Interviewer: The target is EspC, an excreted virulence factor of the Type VII ESX (diderm) family, from Microbacteriaceae.

Target sequence: MTDVLADRCEQLRQTVLELTQAVIESLGAPAKLSRVVPMISQIRSVVYLGADGIDDPAYIAWVRGAAANLDRMEEAALAGDAKATHAAFADQQSGVALLGTACAGKPGW

Starting nanobody, numbered straight along the chain: QVQLQESGGGLVQPGGSLRLSCAASGSISSMHLQGWYRQPPGKQREWVATIIGKSFKTYADSVKGRFAISRDNAKNTVYLQMNDLKPEDTAVYYCNASDSEDDSWGQGTQVTVSS

The predicted pose of the binder on its target:
């Protein structure tokens, strides 16, 4: 049977890697924020798939708040605000950084 | 809230290796991000590597393939293994632990790569 969480984590892996680099580098080079918005769109497409078939608590918690958090991160990035973009990324309840825990142990994570 | 102290810096020849350590006073893994930054002489601090959450690792392009970040939660210590060192890696290296609200920095450890 298919491991649905592993499938979600694989769909997210490359984009999260690139988003992390862009968000962190933007703190010293705000021009890097231009790459964040397309990556947010890619993550939204996985968020829309929901948590059906997944019983991992970290992923379930992340996906519940992820749409609102991604909106917050996108707004900050469009405003050129690297610190607010980073804060949304690292948010303790809904930030993309939670995927480092939710996907831990899956291929590539 | 956590207090961070770097160690392991020194003078090394080009092509050499060093392992930096960052000891924390508390649970370093309770923060979402742990990382290494460096400040080359006369330049601004720049990002080197980050652990996100449990084990997801990211690196600046300039160090990919040469540096490896890791964490030992039992020892509350983050490491940076630096291989194939180059003169441009000369910098004060800083450890950081952060989340959306808190940001902790060490005092730094000097790495000098010179023949």
């Amino acid at each position: 049977m298919t491991d649905v969480l592993a499938d979600r984590c694989e769909q997210l892996r490359q984009t999260v890697l690139e988003l992390t680099q862009a968000v962190i580098e933007s703190l010293g080079a705000p021009a890097k924020l231009s790459r964040v918005v397309p990556m947010i769109s890619q993550i939204r497409s996985v968020v829309y798939l929901g948590a059906d078939g997944i019983d991992d608590p970290a992923y379930i918690a992340w996906v519940r708040g992820a749409a609102a958090n991604l909106d917050r991160m996108e707004e900050a990035a469009l405003a050129g605000d690297a610190k607010a973009t980073h804060a949304a990324f690292a948010d303790q309840q809904s930030g993309v950084a939670l995927l480092g825990t939710a996907c831990a142990g899956k291929p590539g994570w | 809230q956590v207090q961070l102290q770097e160690s392991g810096g020194g003078l090394v020849q080009p092509g050499g290796s060093l392992r930096l350590s960052c000891a924390a006073s508390g649970s370093i893994s309770s923060m979402h991000l742990q990382g290494w930054y460096r400040q080359p002489p006369g330049k601004q601090r720049e990002w080197v590597a980050t652990i996100i959450g449990k084990s997801f690792k990211t690196y600046a392009d300039s160090v990919k393939g040469r540096f490896a970040i890791s964490r030992d939660n039992a020892k509350n210590t983050v490491y940076l293994q630096m291989n194939d060192l180059k003169p441009e890696d000369t910098a004060v290296y800083y450890c950081n632990a952060s989340d959306s609200e808190d940001d902790s920095w060490g005092q730094g450890t000097q790495v000098t790569v010179s023949s």

Everything said here about structure and binding is computed, resting on how a model scores the interface, and none of it is measured. The first mutant is L33T, in CDR1. What does the old residue do?

Designer: Leu33 rests against the target's His86. The mutant is predicted to bind worse, so the starting design remains the parent. Thr33 finds no steady partner and the pose shifts, with His32, Ile52 and Lys54 losing contacts to target Gln92, Ala97 and Ala104. Threonine is smaller and more polar than leucine, which probably weakens this greasy contact.

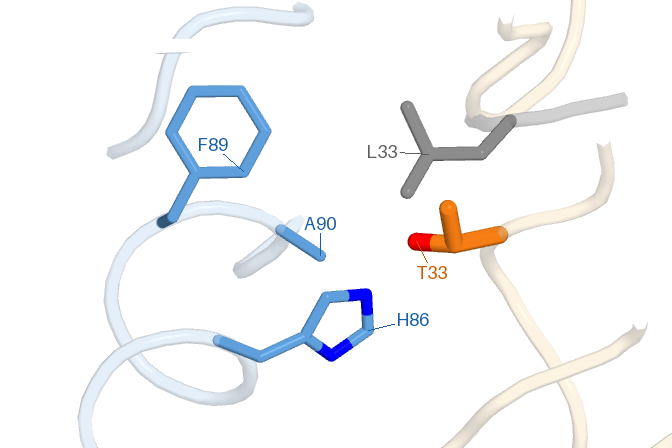
Close-up of L33T, with the old side chain in gray, the new one in orange and target residues His86, Phe89 and Ala90 in blue. The close-ups each come from a single predicted structure, whose polar contacts are dashed; the text follows the consensus of the predictions, so the two can differ.

Interviewer: Next is F56L/K57R, two neighbours in CDR2.

Designer: Phe56 packs against Val16, Leu17 and Trp109 of the target, while Lys57 only grazes Leu17. The mutant is level with the parent in predicted binding, and the parent stays. Leu56 keeps all three contacts and Arg57 still just grazes Leu17. That fits the chemistry: leucine is also hydrophobic, and arginine keeps lysine's positive charge.

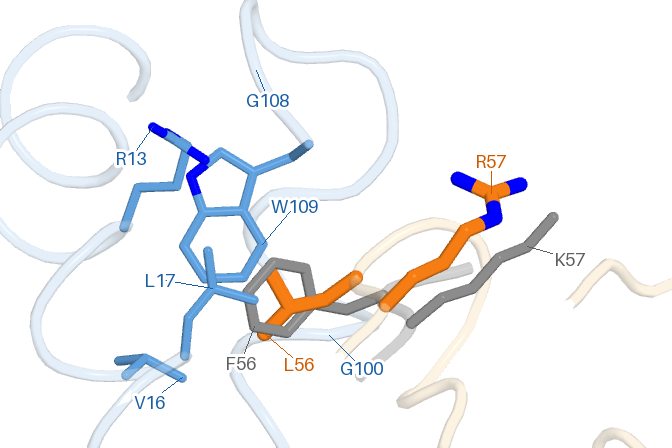
Close-up of F56L and K57R, with target residues Arg13, Val16, Leu17, Gly100, Gly108 and Trp109.

Interviewer: What about L33N/F56V, one substitution in CDR1 and one in CDR2?

Designer: The parent has Leu33 on target His86 and Phe56 on Val16, Leu17 and Trp109. With both changed, the complex is predicted to be strongly destabilized, and the parent is kept. The model offers no pose reliable enough to read new contacts from. Asparagine is polar and valine is much smaller than phenylalanine, so either could hurt, but the pair doesn't show which does.

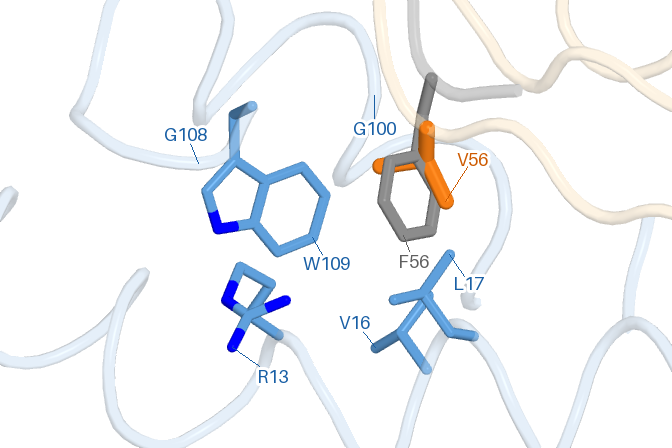
Close-up of F56V, with target residues Arg13, Val16, Leu17, Gly100, Gly108 and Trp109.

Interviewer: Then S100Y, in CDR3.

Designer: Ser100 is a small side chain lying against target Ala87. The mutant is far less likely to bind, by the model, and the parent holds. Its placement is too uncertain to describe contacts. Tyrosine is far bulkier than serine, so crowding is a likely cause.

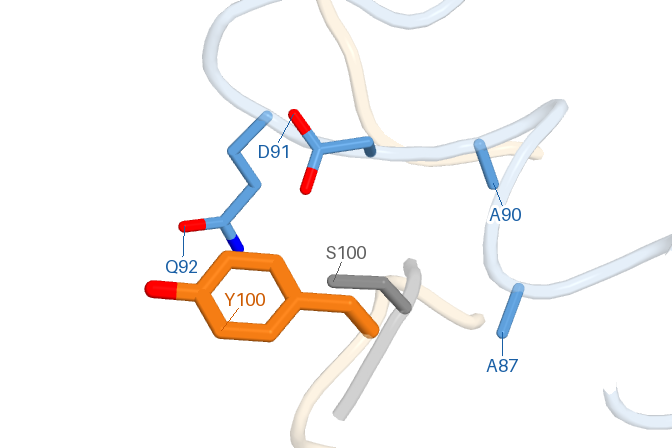
Close-up of S100Y laid onto the earlier design's pose, with target residues Ala87, Ala90, Asp91 and Gln92.

Interviewer: I52R/S98L pairs a CDR2 substitution with a CDR3 one. What is at stake?

Designer: Ile52 sits against Thr20 and Ala97 of the target, and Ser98 merely skims His86. This is a much poorer predicted binder, and the parent is unchanged. Again there is no dependable pose. A long, charged arginine in place of isoleucine is the more obvious suspect, since Ile52 has more contact to lose, but the two substitutions aren't separated.

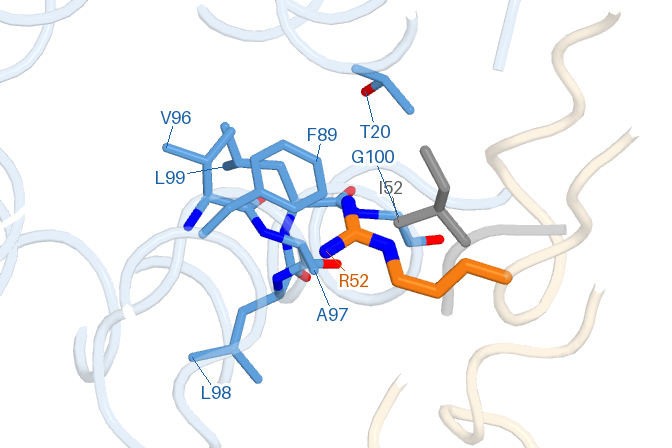
Close-up of I52R laid onto the earlier design's pose, with target residues Thr20, Phe89, Val96, Ala97, Leu98, Leu99 and Gly100.

Interviewer: L33S/S100Y brings the tyrosine back, now with a serine in CDR1.

Designer: In the parent, Leu33 touches target His86 and Ser100 touches Ala87. The modelled interaction gets much weaker, so the parent stays, and the model can't settle on a pose. S100Y does comparable harm alone, so its bulk may be enough to explain this. What L33S adds can't be told.

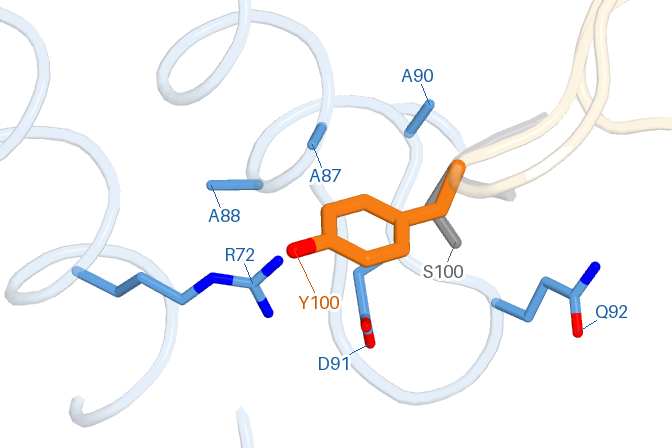
Close-up of S100Y laid onto the earlier design's pose, with target residues Arg72, Ala87, Ala88, Ala90, Asp91 and Gln92.

Interviewer: K54R/F56L, both in CDR2?

Designer: Lys54 pairs with target Gly100 through a backbone-to-backbone hydrogen bond and packs on Ala104; Phe56 covers Val16, Leu17 and Trp109. Predicted binding is essentially unchanged, and the parent is retained. Arg54 now only brushes Ala104, while Leu56 holds the same three residues. Both swaps are conservative, one in charge and the other in hydrophobicity, which may be why little changes.

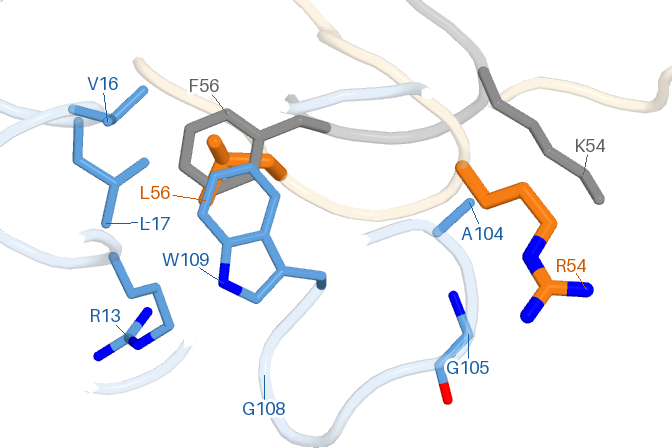
Close-up of F56L and K54R, with target residues Arg13, Val16, Leu17, Ala104, Gly105, Gly108 and Trp109.

Interviewer: F56H keeps a ring at that position. How does it compare?

Designer: The ring it replaces lies on target Val16, Leu17 and Trp109. The mutant is a poorer predicted binder, and the parent stands. His56 keeps those contacts and adds Arg13; elsewhere Leu33 gains Phe89 and Lys54 loses Ala104. Contact alone doesn't account for the drop, but histidine is more polar than phenylalanine, a plausible handicap on a largely hydrophobic patch.

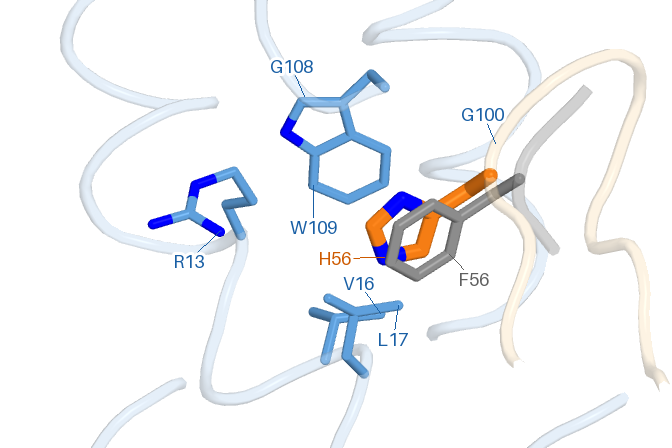
Close-up of F56H, with target residues Arg13, Val16, Leu17, Gly100, Gly108 and Trp109.

Interviewer: S100T is a gentler substitution in CDR3.

Designer: Only Ser100's contact with target Ala87 is directly at stake. Even so, the mutant is less likely to bind, by the model, and the parent remains. Thr100 leaves Ala87 for Asp91, Leu33 picks up Ala90, and Lys54 drops Ala104. As with tyrosine, the added size may be what this spot resists.

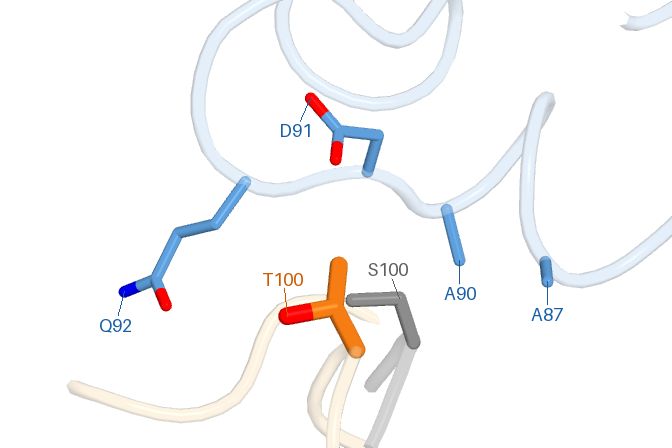
Close-up of S100T, with target residues Ala87, Ala90, Asp91 and Gln92.

Interviewer: Back to CDR2 for F56E.

Designer: Here the side chain on target Val16, Leu17 and Trp109 becomes an acid. The complex is predicted to be heavily destabilized, so the parent is kept, and no credible pose emerges. A negative charge is a poor match for a patch built largely from hydrophobic side chains.

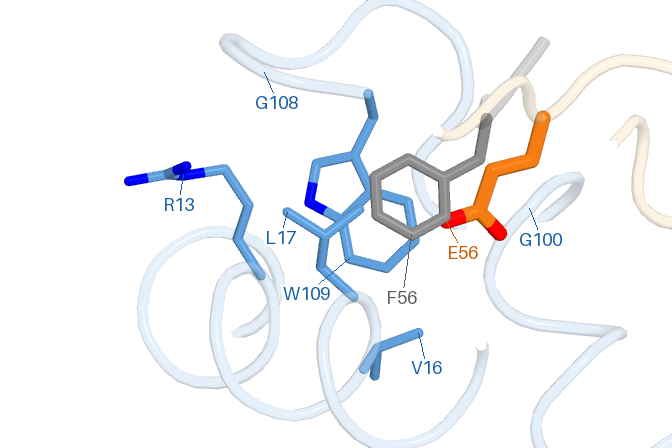
Close-up of F56E, with target residues Arg13, Val16, Leu17, Gly100, Gly108 and Trp109.

Interviewer: And Y59V, near the end of CDR2?

Designer: Tyr59 makes only marginal contact with target Gln21. The mutant matches the parent in predicted binding and isn't carried forward. Val59 is just as marginal. Around it, Met31 gains Gln92 and Leu98 and Leu33 gains Phe89, while His32 loses Gln92 and Thr58 loses Thr20. The side chain probably matters little because it touches so little.

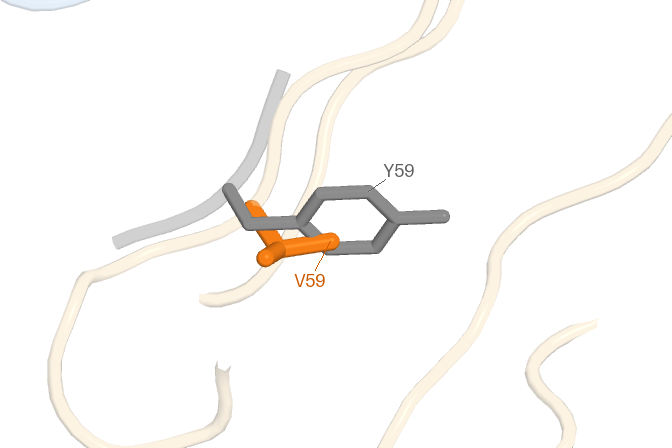
Close-up of Y59V, with no target residue near enough to be drawn.

Interviewer: K54L takes the charge off position 54.

Designer: Lys54 has its backbone hydrogen bond with target Gly100 and its packing on Ala104. The mutant is predicted to bind better and becomes the parent. Curiously, Leu54 shows no steady contact of its own, and Leu33 moves from His86 to Phe89 and Ala90. The contacts don't explain the gain; losing a positive charge may help, but that is a guess.

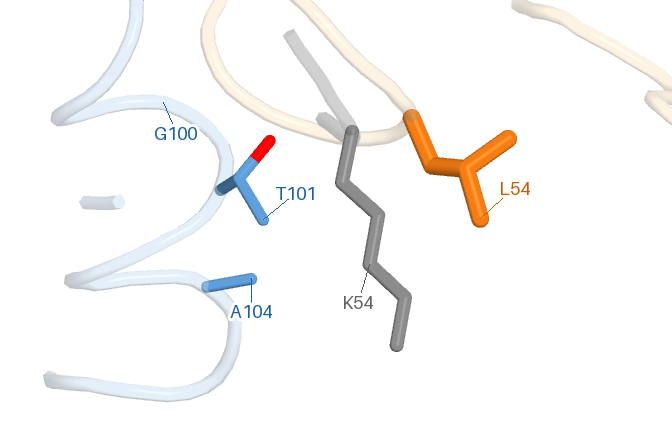
Close-up of K54L, with target residues Gly100, Thr101 and Ala104.

Interviewer: On that new parent, D99N in CDR3.

Designer: Asp99 lies at the fringe of target His86, Ala90 and Gln92. The model sees no real difference in binding, so the K54L parent stays. Asn99 packs on Gln92. The two side chains are similar in size, and removing the charge evidently costs little in the prediction.

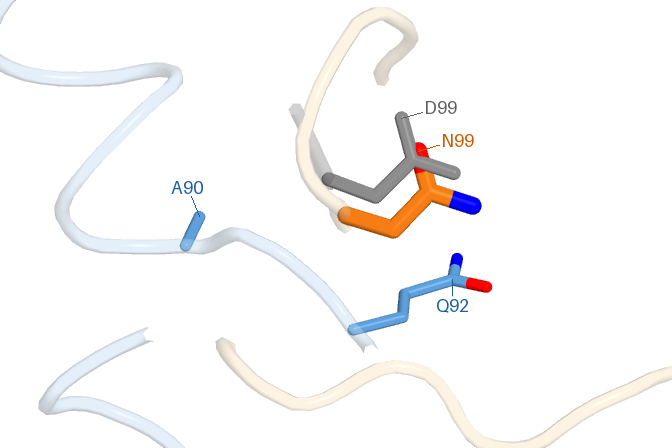
Close-up of D99N, with target residues Ala90 and Gln92.

Interviewer: I52V trims a CDR2 side chain slightly.

Designer: In this parent Ile52 reaches target Thr20, Phe89 and Ala97. The modelled interaction gets much stronger, and the mutant is the new parent. Val52 keeps Thr20 and Ala97 but gives up Phe89. Leu33 also swaps Phe89 for His86, His32 gains Leu98, and the backbone of Leu54 hydrogen-bonds to Thr101. Valine stays hydrophobic while being smaller, which may let the neighbours settle better.

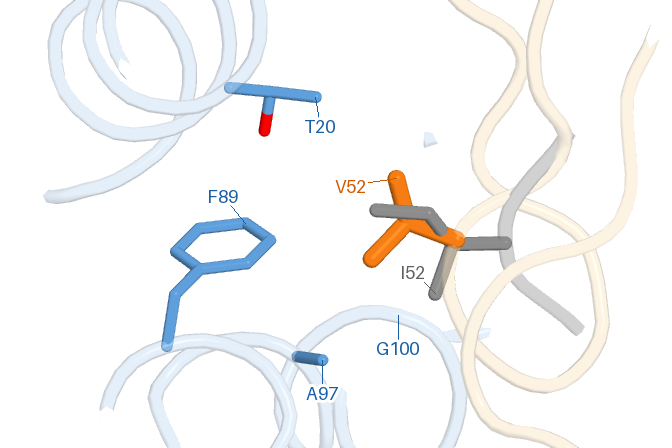
Close-up of I52V, with target residues Thr20, Phe89, Ala97 and Gly100.

Interviewer: Does K57L matter, next door to Phe56?

Designer: Lys57 just grazes target Leu17. Predicted binding holds steady, and the parent doesn't change. Leu57 grazes the same residue, so with so little contact, charge and shape seem to count for little here.

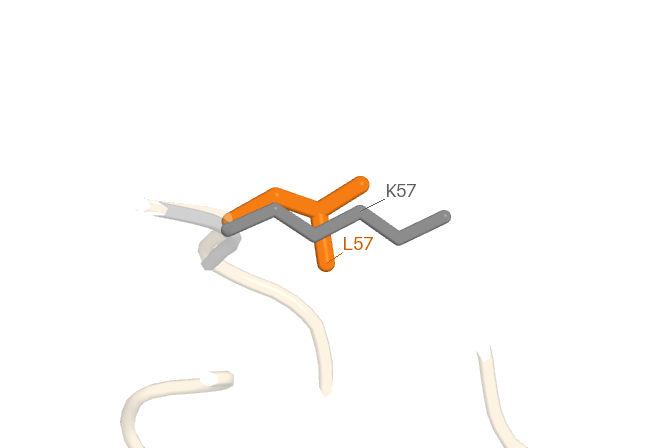
Close-up of K57L, with no target residue near enough to be drawn.

Interviewer: H32P, in CDR1, looks drastic.

Designer: His32 has plenty to lose: its side chain hydrogen-bonds to the backbone of target Ala90 and packs on Ala90, Gln92, Ala97 and Leu98. Yet the mutant is more likely to bind, by the model, and takes over as the parent. Pro32 keeps only Ala90 and Gln92. Leu54 regains the backbone hydrogen bond with Gly100, while Val52 loses Thr20 and Asp99 loses its hydrogen bond and packing on Gln92. On balance, the contacts don't explain this improvement.

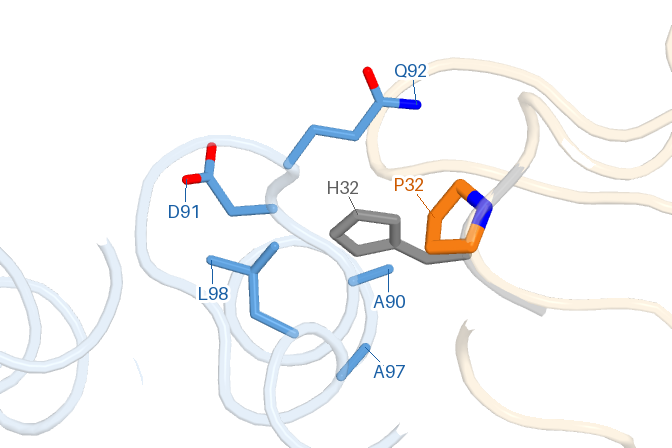
Close-up of H32P, with target residues Ala90, Asp91, Gln92, Ala97 and Leu98.

Interviewer: T58V/S98A removes a hydroxyl in CDR2 and another in CDR3.

Designer: Thr58 packs on target Leu17 and Thr20, and Ser98 barely meets His86. The pair is predicted to stabilize the complex, and it becomes the parent. Val58 now covers Thr20 and Gln21, Ala98 is as peripheral as before, and Val52 loses Phe89. Lower polarity may help, but the two substitutions can't be credited separately.

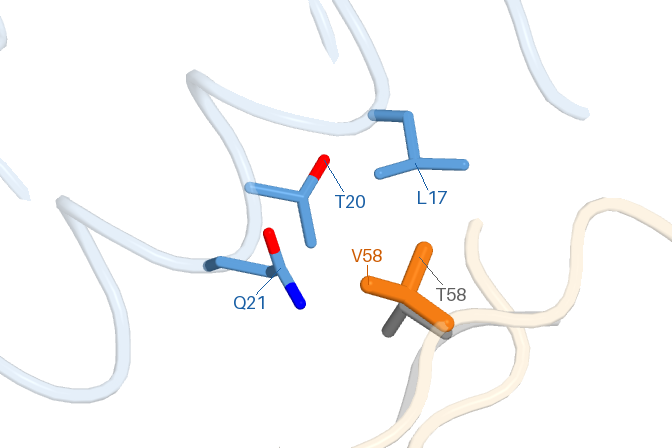
Close-up of T58V, with target residues Leu17, Thr20 and Gln21.

Interviewer: And T50R, in CDR2?

Designer: Thr50 is a compact residue against target Ile24. The mutant is a far poorer predicted binder, so the T58V/S98A parent stays. Arg50 still packs on Ile24 and even hydrogen-bonds to His86. Val58 gains Leu17 and Ser100 gains Ala90, but Pro32 loses Ala90 and Leu33 loses His86. A large charged side chain probably disturbs more than its new bond repays.

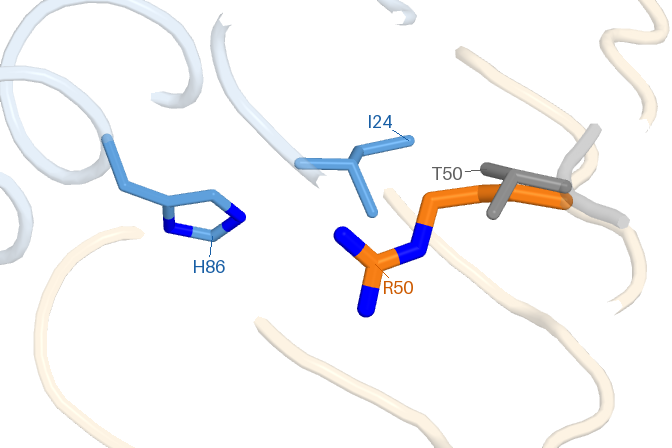
Close-up of T50R, with target residues Ile24 and His86.

Interviewer: Which design stands at the end?

Designer: The parent carrying H32P/I52V/K54L/T58V/S98A, which is predicted to bind far better than the start.

Final sequence: QVQLQESGGGLVQPGGSLRLSCAASGSISSMPLQGWYRQPPGKQREWVATIVGLSFKVYADSVKGRFAISRDNAKNTVYLQMNDLKPEDTAVYYCNAADSEDDSWGQGTQVTVSS

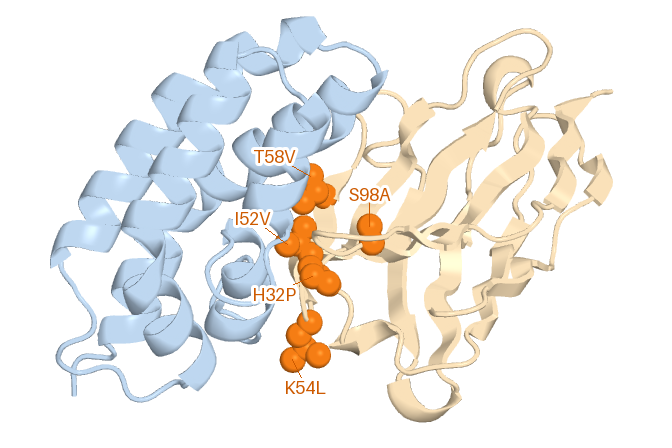
The whole final complex, with the target in pale blue, the binder in pale orange and the side chains that differ from the start as orange spheres.

Interviewer: So what does this target want from a binder?

Designer: The predictions favor a mostly hydrophobic surface with small residues at the tight spots. Position 56 needs a greasy side chain over target Val16, Leu17 and Trp109: phenylalanine serves, leucine holds level in two paired mutants, histidine is worse and glutamate much worse. Position 33 favors leucine, near His86; threonine is worse, while asparagine and serine fail only in company. At 52, valine beats isoleucine on Ala97, and arginine appears only in a failed pair.

Position 100 wants to stay as small as serine, beside Ala87, since threonine and tyrosine both lose. Position 50 wants threonine on Ile24, not arginine. Leucine suits 54, where the backbone bonds to Gly100 and Thr101, and proline suits 32, though neither gain is well explained. Valine at 58 and alanine at 98 are favored only as a pair. Trp47, on Gln21, Ile24 and Glu25, is never varied, so its importance is untested.

Positions 57, 59 and 99 tolerate the changes tried, so they promise little. The main things to avoid are charge or added polarity at 56, and bulk at 50 and 100.